Researcher: The target is a perlucin-like protein from scallops (Pectinidae), possibly just one domain of it, and the binder is a nanobody, numbered sequentially along its chain.

Target: MADLRLFVPLFLWTILLGRCLSGCPDGSVVHSTSCYLFFNMRTSWSEAEFYCRLLNTNLLSIETVEEQTFIGNHLTREGSATFSADGLFWTGGTTLMTGGRWMWEAASYPLGYTAWSPGEPDTHSDQKRCLAMVFSKGFQWISSVCDHKHHFVCEASAFANIGGQSGGIVIG

Starting nanobody: DVQLQESGGGLVQAGGSLRLSCAASGSIFSFYVVGWWRQAPGKEREFVARIKNLVKPILADSVKGRFTISIDSAENTLALQMNRLKPEDTAVYYCFAYTLTHYWGQGTQVTVSS

Predicted starting complex, target first:
């Protein structure tokens, strides 16, 4: 039984090594370069942000349609057993730091990709300053009052500790 | 304590190119987000470009198609390739890195003459 590892194809060895080097927290879902933690407890936006930070993660930022689609599909699969039927899910999107411009709270930079539900964000309210995904709207986005209690999603890098081995990355 | 150091700034004619580099005292790959902001005289800092999770670059609309952001793993640096420069690109360019807090470089001056 010892030394059965002597002949492993390089591809399989790379897969096994990659799994061993993942920095994702226990209970997270790994997809692409990200780890996601999905919480069924309901909190205010600021409580959700604080909880993510205690876990060395950030509230979700959604950069691409691929990321939006993955999150929605995952929550659809879980929602029938885990989350409330009219579930809303906090993300890191907010106007709290700027008073009007939507930003991702982590690293404080503007939105790029967006998936607002029709008519959103609500420009007639000065109270709806936090971004939530809505189960009943295909996880499209709404602005919501930050003190409301919703589920939330935390995100971290899946490959932050793999360092130096990947070479330069150029995407323009 | 994380230290970031920019280089590659200077004076360039409109239409020209510059490549900025940012060296980190620790591994550049240890951060959740790395990127660039700029500040022109008398103006607020303006977002330029970021990479989240090592592979998801986003550029500001004002620089899309002209600028490229990348990480050089061999040199442990963040780079900003700036092409077809315009006078309105004149600013101090700041490297930043973030995981749970921001780290900023000292800035490098880019001046684009018309």
């Amino acid at each position: 039984m010892a030394d059965l590892r002597l002949f492993v194809p390089l591809f399989l060895w790379t897969i096994l090594l990659g799994r061993c080097l993942s920095g994702c927290p226990d209970g997270s879902v790994v997809h692409s370069t990200s780890c996601y933690l999905f919480f069924n407890m309901r909190t205010s936006w600021s409580e959700a942000e604080f909880y993510c930070r205690l876990l060395n993660t950030n509230l979700l930022s959604i950069e691409t349609v691929e990321e939006q689609t993955f999150i929605g599909n995952h929550l659809t699969r879980e929602g029938s057993a885990t989350f409330s039927a009219d579930g809303l899910f906090w993300t890191g999107g907010t106007t709290l730091m700027t008073g009007g411009r939507w930003m991702w709270e982590a690293a404080s930079y503007p939105l790029g990709y967006t998936a607002w539900s029709p008519g959103e964000p609500d420009t007639h309210s000065d109270q709806k300053r936090c971004l939530a995904m809505v189960f009943s709207k295909g996880f499209q986005w709404i602005s919501s009052v930050c003190d409301h209690k919703h589920h939330f999603v935390c995100e971290a890098s899946a490959f932050a500790n793999i360092g130096g081995q990947s070479g330069g990355i150029v995407i323009g | 304590d994380v230290q970031l150091q920019e280089s590659g700034g200077g004076l360039v004619q409109a239409g020209g190119s510059l490549r900025l580099s940012c060296a980190a005292s620790g591994s550049i790959f240890s951060f959740y987000v790395v990127g660039w902001w700029r500040q022109a005289p008398g103006k607020e800092r303006e977002f330029v470009a970021r990479i989240k999770n090592l592979v998801k670059p986003i550029l500001a609309d004002s620089v899309k198609g002209r600028f490229t952001i990348s990480i050089d793993s061999a040199e442990n640096t963040l780079a900003l390739q700036m092409n077809r420069l315009k006078p309105e690109d004149t600013a101090v360019y700041y490297c930043f890195a973030y995981t749970l807090t921001h780290y900023w470089g000292q800035g490098t001056q880019v001046t684009v003459s018309s």

Where is the site?

Modeller: It spans the target's Thr33 and Ser34, Arg53 to Glu67, Met103 to Gly112, and Glu155 to Phe159. All structures and outcomes here are model predictions rather than measurements, so real binding may differ.

Researcher: One candidate changes CDR3 tyrosine 98 to leucine and leucine 100 to glutamate. Tyr98 hydrogen-bonds to target Arg53 and Asn58 and lies against Ala106 and Ala107; Leu100 contacts target Arg53 and Asn56.

Modeller: Predicted affinity falls sharply, and no reliable binding mode emerges. Losing the tyrosine's hydrogen bonds could matter, but so could the added charge.

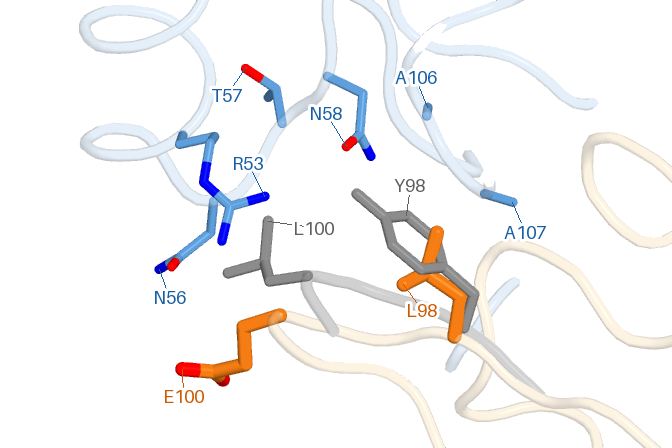
Tyrosine 98 to leucine and leucine 100 to glutamate, overlaid on the earlier pose near Arg53 and Asn58, with old side chains gray, new ones orange and target residues blue. Throughout, dashed lines are the polar contacts of just the one model drawn; the text goes by what most predictions agree on, which may be fewer bonds.

Researcher: What about tyrosine 32 to lysine with proline 57 to isoleucine? In CDR1, Tyr32 hydrogen-bonds to target Glu155 and touches Asn58, Ala106, Ala156 and Ser157. Pro57, in CDR2, has no stable contact.

Modeller: The pair is predicted to be strongly deleterious, leaving the pose uncertain. Lysine may replace the ring poorly, or removing proline may loosen CDR2.

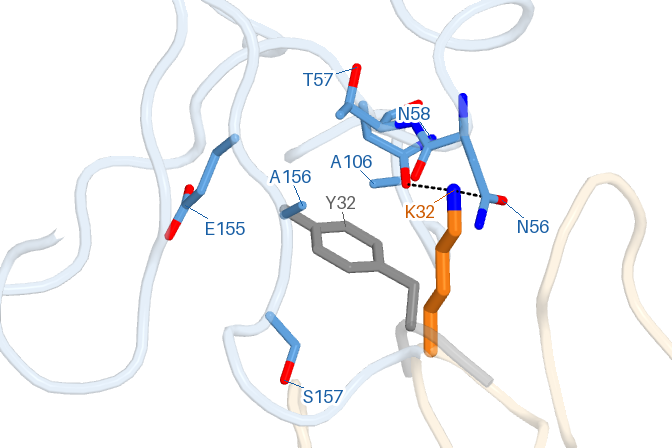
Tyrosine 32 to lysine near target Asn58 and Glu155.

Researcher: And valine 33 to isoleucine with leucine 54 to aspartate? Val33, in CDR1, rests against target Ala107 and Tyr109; Leu54, in CDR2, against target Phe159.

Modeller: It ranks far worse, with no dependable pose. Crowding at 33 and a carboxylate beside an aromatic face are both plausible causes.

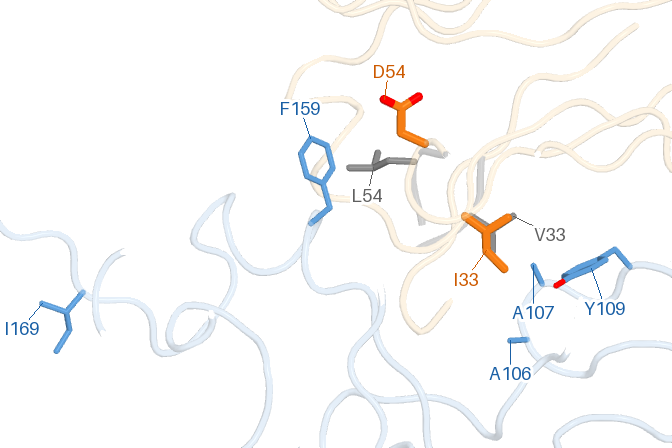
Valine 33 to isoleucine and leucine 54 to aspartate near target Tyr109 and Phe159.

Researcher: Take tyrosine 32 to phenylalanine, removing the hydroxyl facing target Glu155, with valine 55 to isoleucine, where CDR2 touches target Thr33.

Modeller: That is predicted to be neutral, so the starting design stays. Phe32 keeps most of the packing without the hydrogen bond, while Ile55 only grazes the target. New contacts elsewhere, with target Gly168 and Ile169, might mask a loss.

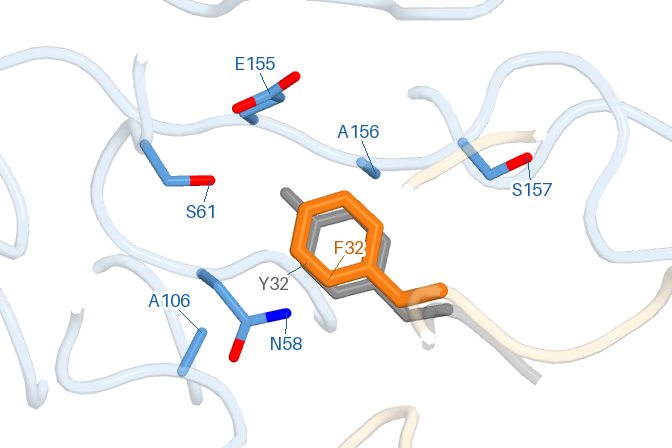
Tyrosine 32 to phenylalanine near target Glu155 and Ala156.

Researcher: What does isoleucine 58 to leucine do? This CDR2 residue just brushes target Glu63.

Modeller: Predicted affinity increases, making this the current lead. Leu58 settles against target Gly112, and binder Lys52 gains a salt bridge to Glu63, although contacts with target Tyr109 and Pro110 thin out. Leucine's branching probably fits this surface better.

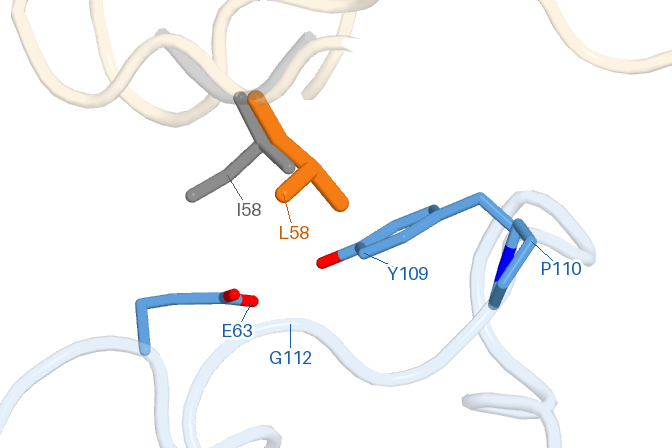
Isoleucine 58 to leucine near target Glu63 and Gly112.

Researcher: Now tyrosine 32 to leucine with lysine 52 to glutamine. Tyr32 still bonds to target Glu155; Lys52, in CDR2, hydrogen-bonds to target Ser61 and pairs with Glu63 and Glu155.

Modeller: The modelled interface deteriorates badly, and the nanobody cannot be placed with confidence. Neutral glutamine cannot form those salt bridges, though the ring at 32 disappears too.

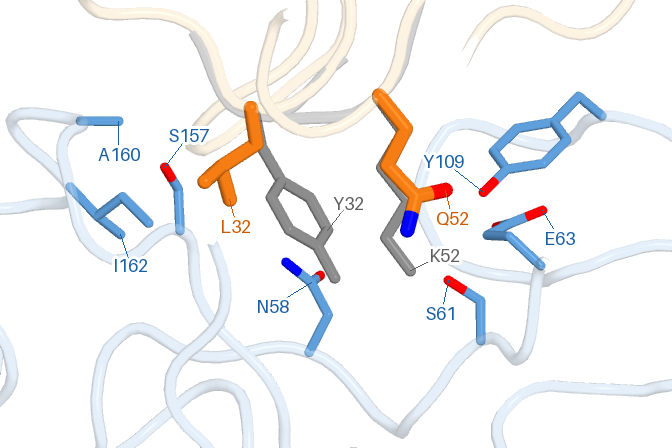
Tyrosine 32 to leucine and lysine 52 to glutamine, overlaid on the earlier pose near target Asn58, Ser61 and Glu63.

Researcher: Suppose tyrosine 32 to leucine comes instead with phenylalanine 31 to methionine, at a CDR1 position without lasting contact.

Modeller: Predicted affinity decreases. Met31 also stays clear, and Leu32 reaches only target Asn58. A pose survives, which suggests that losing Lys52 contributed to the previous collapse.

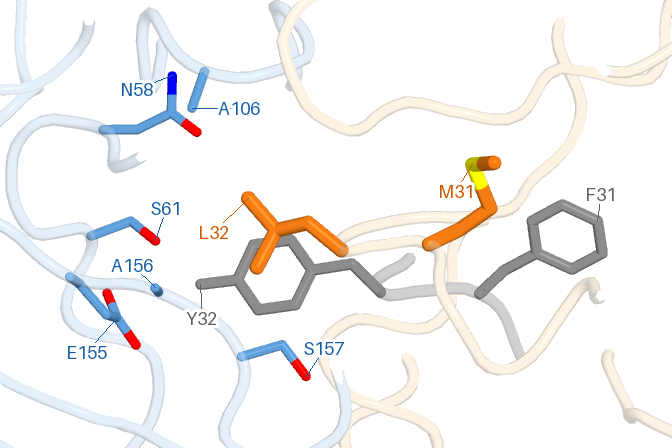
Tyrosine 32 to leucine and phenylalanine 31 to methionine near target Asn58 and Glu155.

Researcher: How about histidine 102 to asparagine? In CDR3, His102 leans on target Ala107 and hydrogen-bonds to its backbone.

Modeller: This candidate ranks far worse. Asn102 hardly reaches Ala107, the pose moves, and binder Tyr32 stops packing against target Glu155. Asparagine may be too short to preserve the hydrogen bond.

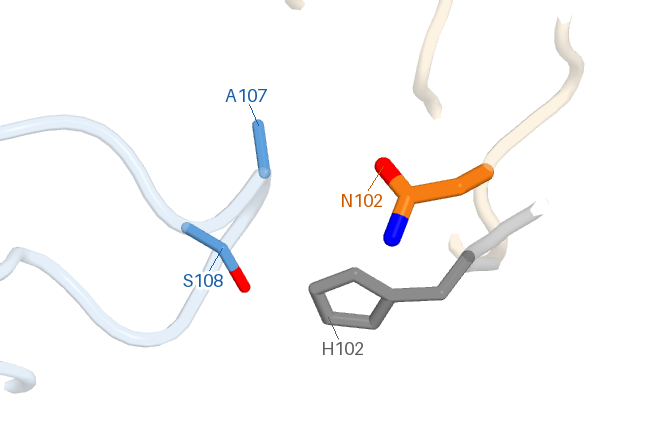
Histidine 102 to asparagine near target Ala107 and Ser108.

Researcher: Consider leucine 54 to arginine with proline 57 to threonine. Neither holds a consistent contact in the current lead.

Modeller: The modelled interface improves, and both substitutions are carried forward. Arg54 lies against target Phe159, while Thr57 stays off the target. Binder Leu100 gains packing on target Arg53, and Tyr32 loses Ser157. Arginine suits aromatic faces, but either substitution could be responsible.

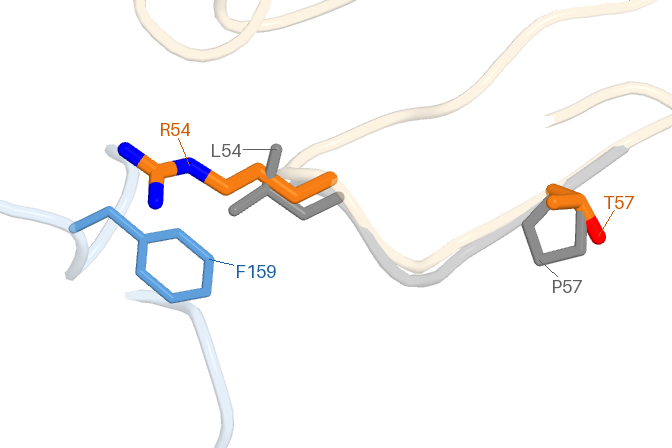
Leucine 54 to arginine and proline 57 to threonine, with target Phe159.

Researcher: And tyrosine 98 to alanine? The tyrosine bonds to target Asn58 and covers Ala106 and Ala107.

Modeller: Predicted affinity falls steeply, and no convincing pose remains. A methyl group supplies neither the ring's surface nor its hydroxyl, so Tyr98 looks like an anchor.

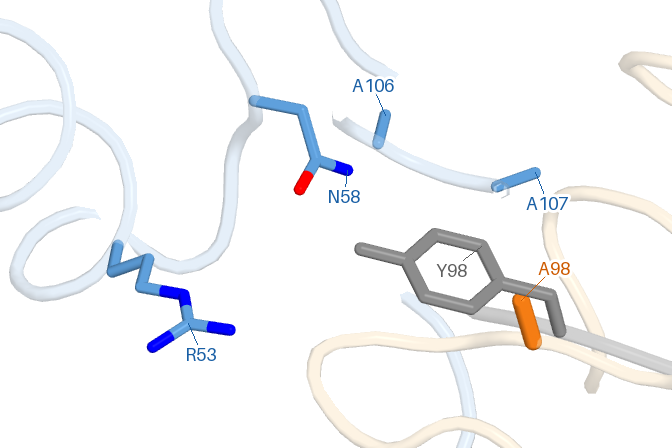
Tyrosine 98 to alanine near target Asn58, Ala106 and Ala107.

Researcher: What if tyrosine 32 to phenylalanine joins histidine 102 to asparagine? The originals hydrogen-bond to target Glu155 and Ala107, respectively.

Modeller: The combination is predicted to be deleterious. Phe32 still packs against target Glu155 to Ser157, but Asn102 scarcely meets Ala107, and both bonds vanish. The contacts don't explain why the drop is milder than with Asn102 alone in the earlier lead.

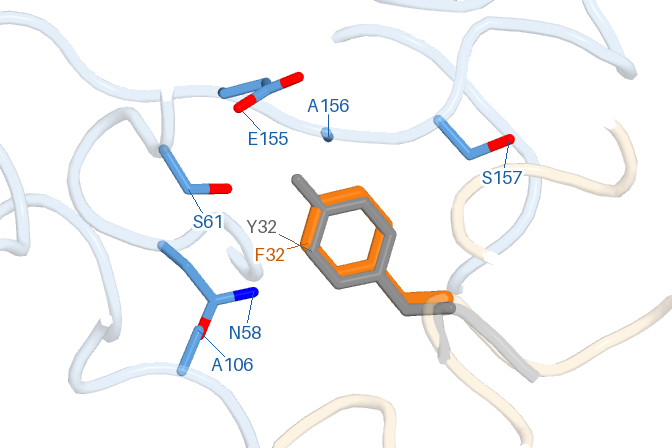
Tyrosine 32 to phenylalanine near target Glu155 and Ser157.

Researcher: In CDR2, take asparagine 53 to glycine with leucine 58 to glutamine. Asn53 hydrogen-bonds to target Thr33, Ser34 and Ser157; Leu58 sits on target Gly112.

Modeller: It ranks worse. Gly53 retains only faint contact, and Gln58 trades its packing for a hydrogen bond to the backbone of target Pro110. That bond apparently cannot offset the combined losses.

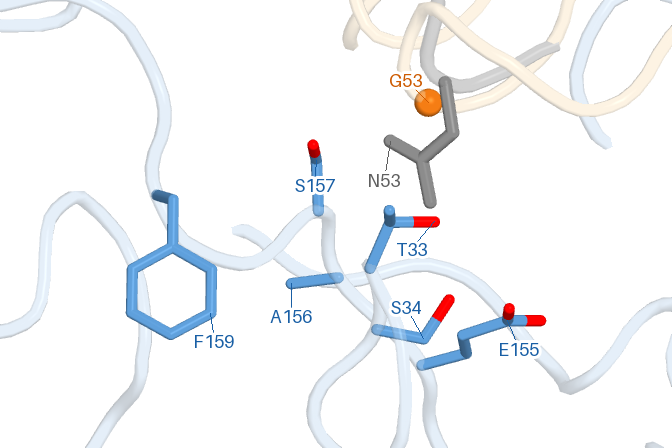
Asparagine 53 to glycine near target Thr33, Ser34 and Ser157.

Researcher: How does arginine 54 to histidine fare, where the arginine meets target Phe159?

Modeller: Predicted affinity decreases. His54 still touches Phe159, but neighbouring binder Asn53 loses its hold on target Thr33. The shorter, stiffer side chain may reposition the loop.

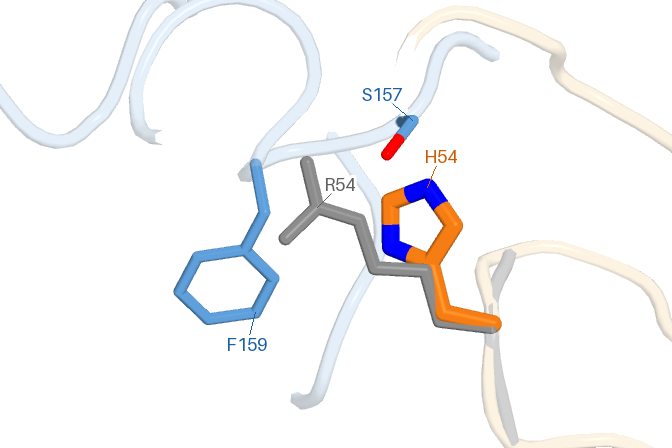
Arginine 54 to histidine near target Ser157 and Phe159.

Researcher: And tyrosine 32 to leucine by itself? Tyr32 contacts target Asn58, Glu155 and Ala156.

Modeller: The modelled interface deteriorates. Leu32 touches only target Ser157. Since phenylalanine preserves more packing, the broad ring seems important here.

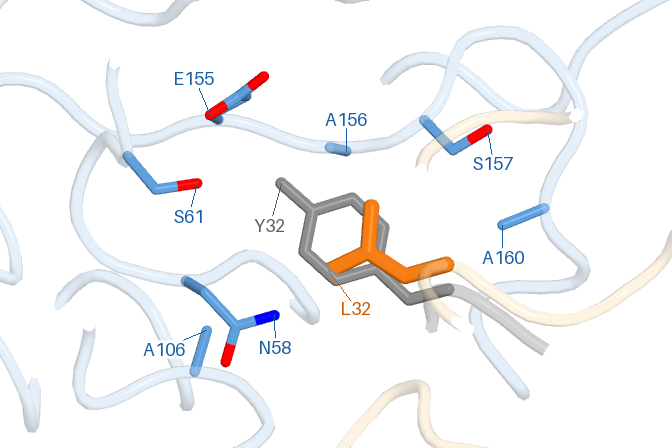
Tyrosine 32 to leucine near target Asn58, Glu155 and Ser157.

Researcher: What about valine 33 to glutamate, at the contact with target Ala107 and Tyr109?

Modeller: The candidate ranks far worse and has no trustworthy pose. Burying a longer, charged side chain against this nonpolar patch is probably costly.

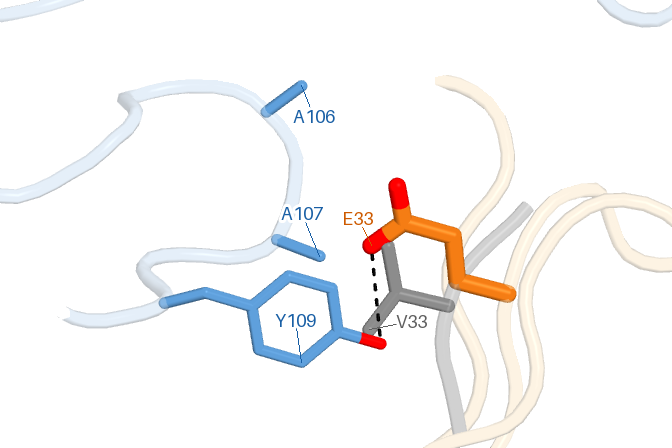
Valine 33 to glutamate near target Ala107 and Tyr109.

Researcher: Take phenylalanine 29 to leucine with lysine 56 to leucine. Phe29, in CDR1, has no persistent contact; Lys56, in CDR2, touches target Glu63 and forms a salt bridge with Glu67.

Modeller: Predicted affinity rises, and both substitutions are kept. Leu29 stays off the target, and Leu56 packs against Glu63. Binder Tyr32 regains target Ser157, while Lys52 loses one bond to Ser61 and Leu100 its packing on Arg53. The Glu67 salt bridge appears dispensable, but the contacts don't clearly explain the gain.

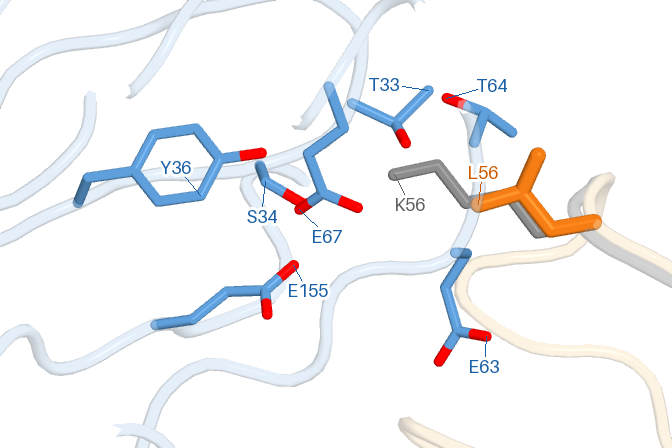
Lysine 56 to leucine near target Glu63 and Glu67.

Researcher: Which design comes out best?

Modeller: That one, which ranks far better than the start and has a confidently predicted interface. It carries Leu29, Arg54, Leu56, Thr57 and Leu58.

Final nanobody: DVQLQESGGGLVQAGGSLRLSCAASGSILSFYVVGWWRQAPGKEREFVARIKNRVLTLLADSVKGRFTISIDSAENTLALQMNRLKPEDTAVYYCFAYTLTHYWGQGTQVTVSS

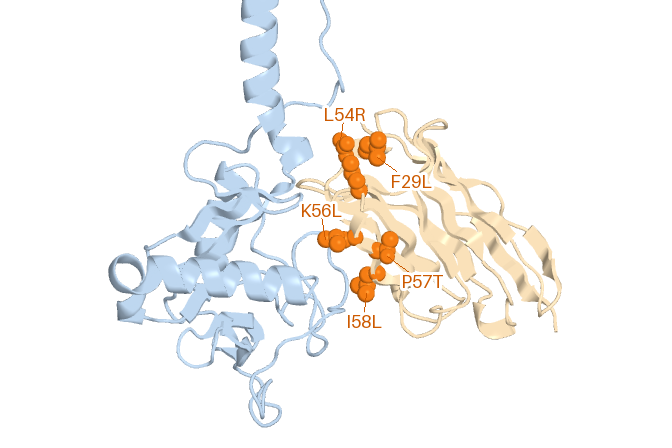
The final complex, with the target pale blue, the binder pale orange and side chains that differ from the start as orange spheres.

Researcher: So what does this target want from a binder?

Modeller: The predictions favor tyrosine at binder position 98, spanning target Asn58, Ala106 and Ala107, and an aromatic ring at 32 beside Glu155. They favor compact, nonpolar Val33 against Tyr109, and His102 reaching the Ala107 backbone. Arginine at 54 is preferred over histidine beside Phe159, and leucine at 58 over isoleucine beside Gly112.

With less direct evidence, they favor positive Lys52 between target Glu63 and Glu155, and Asn53 bonding to Ser34 and Ser157, whereas position 56 needs no charge. They argue against stripping the rings from 32 or 98, shortening 102, or putting an acidic side chain at 33.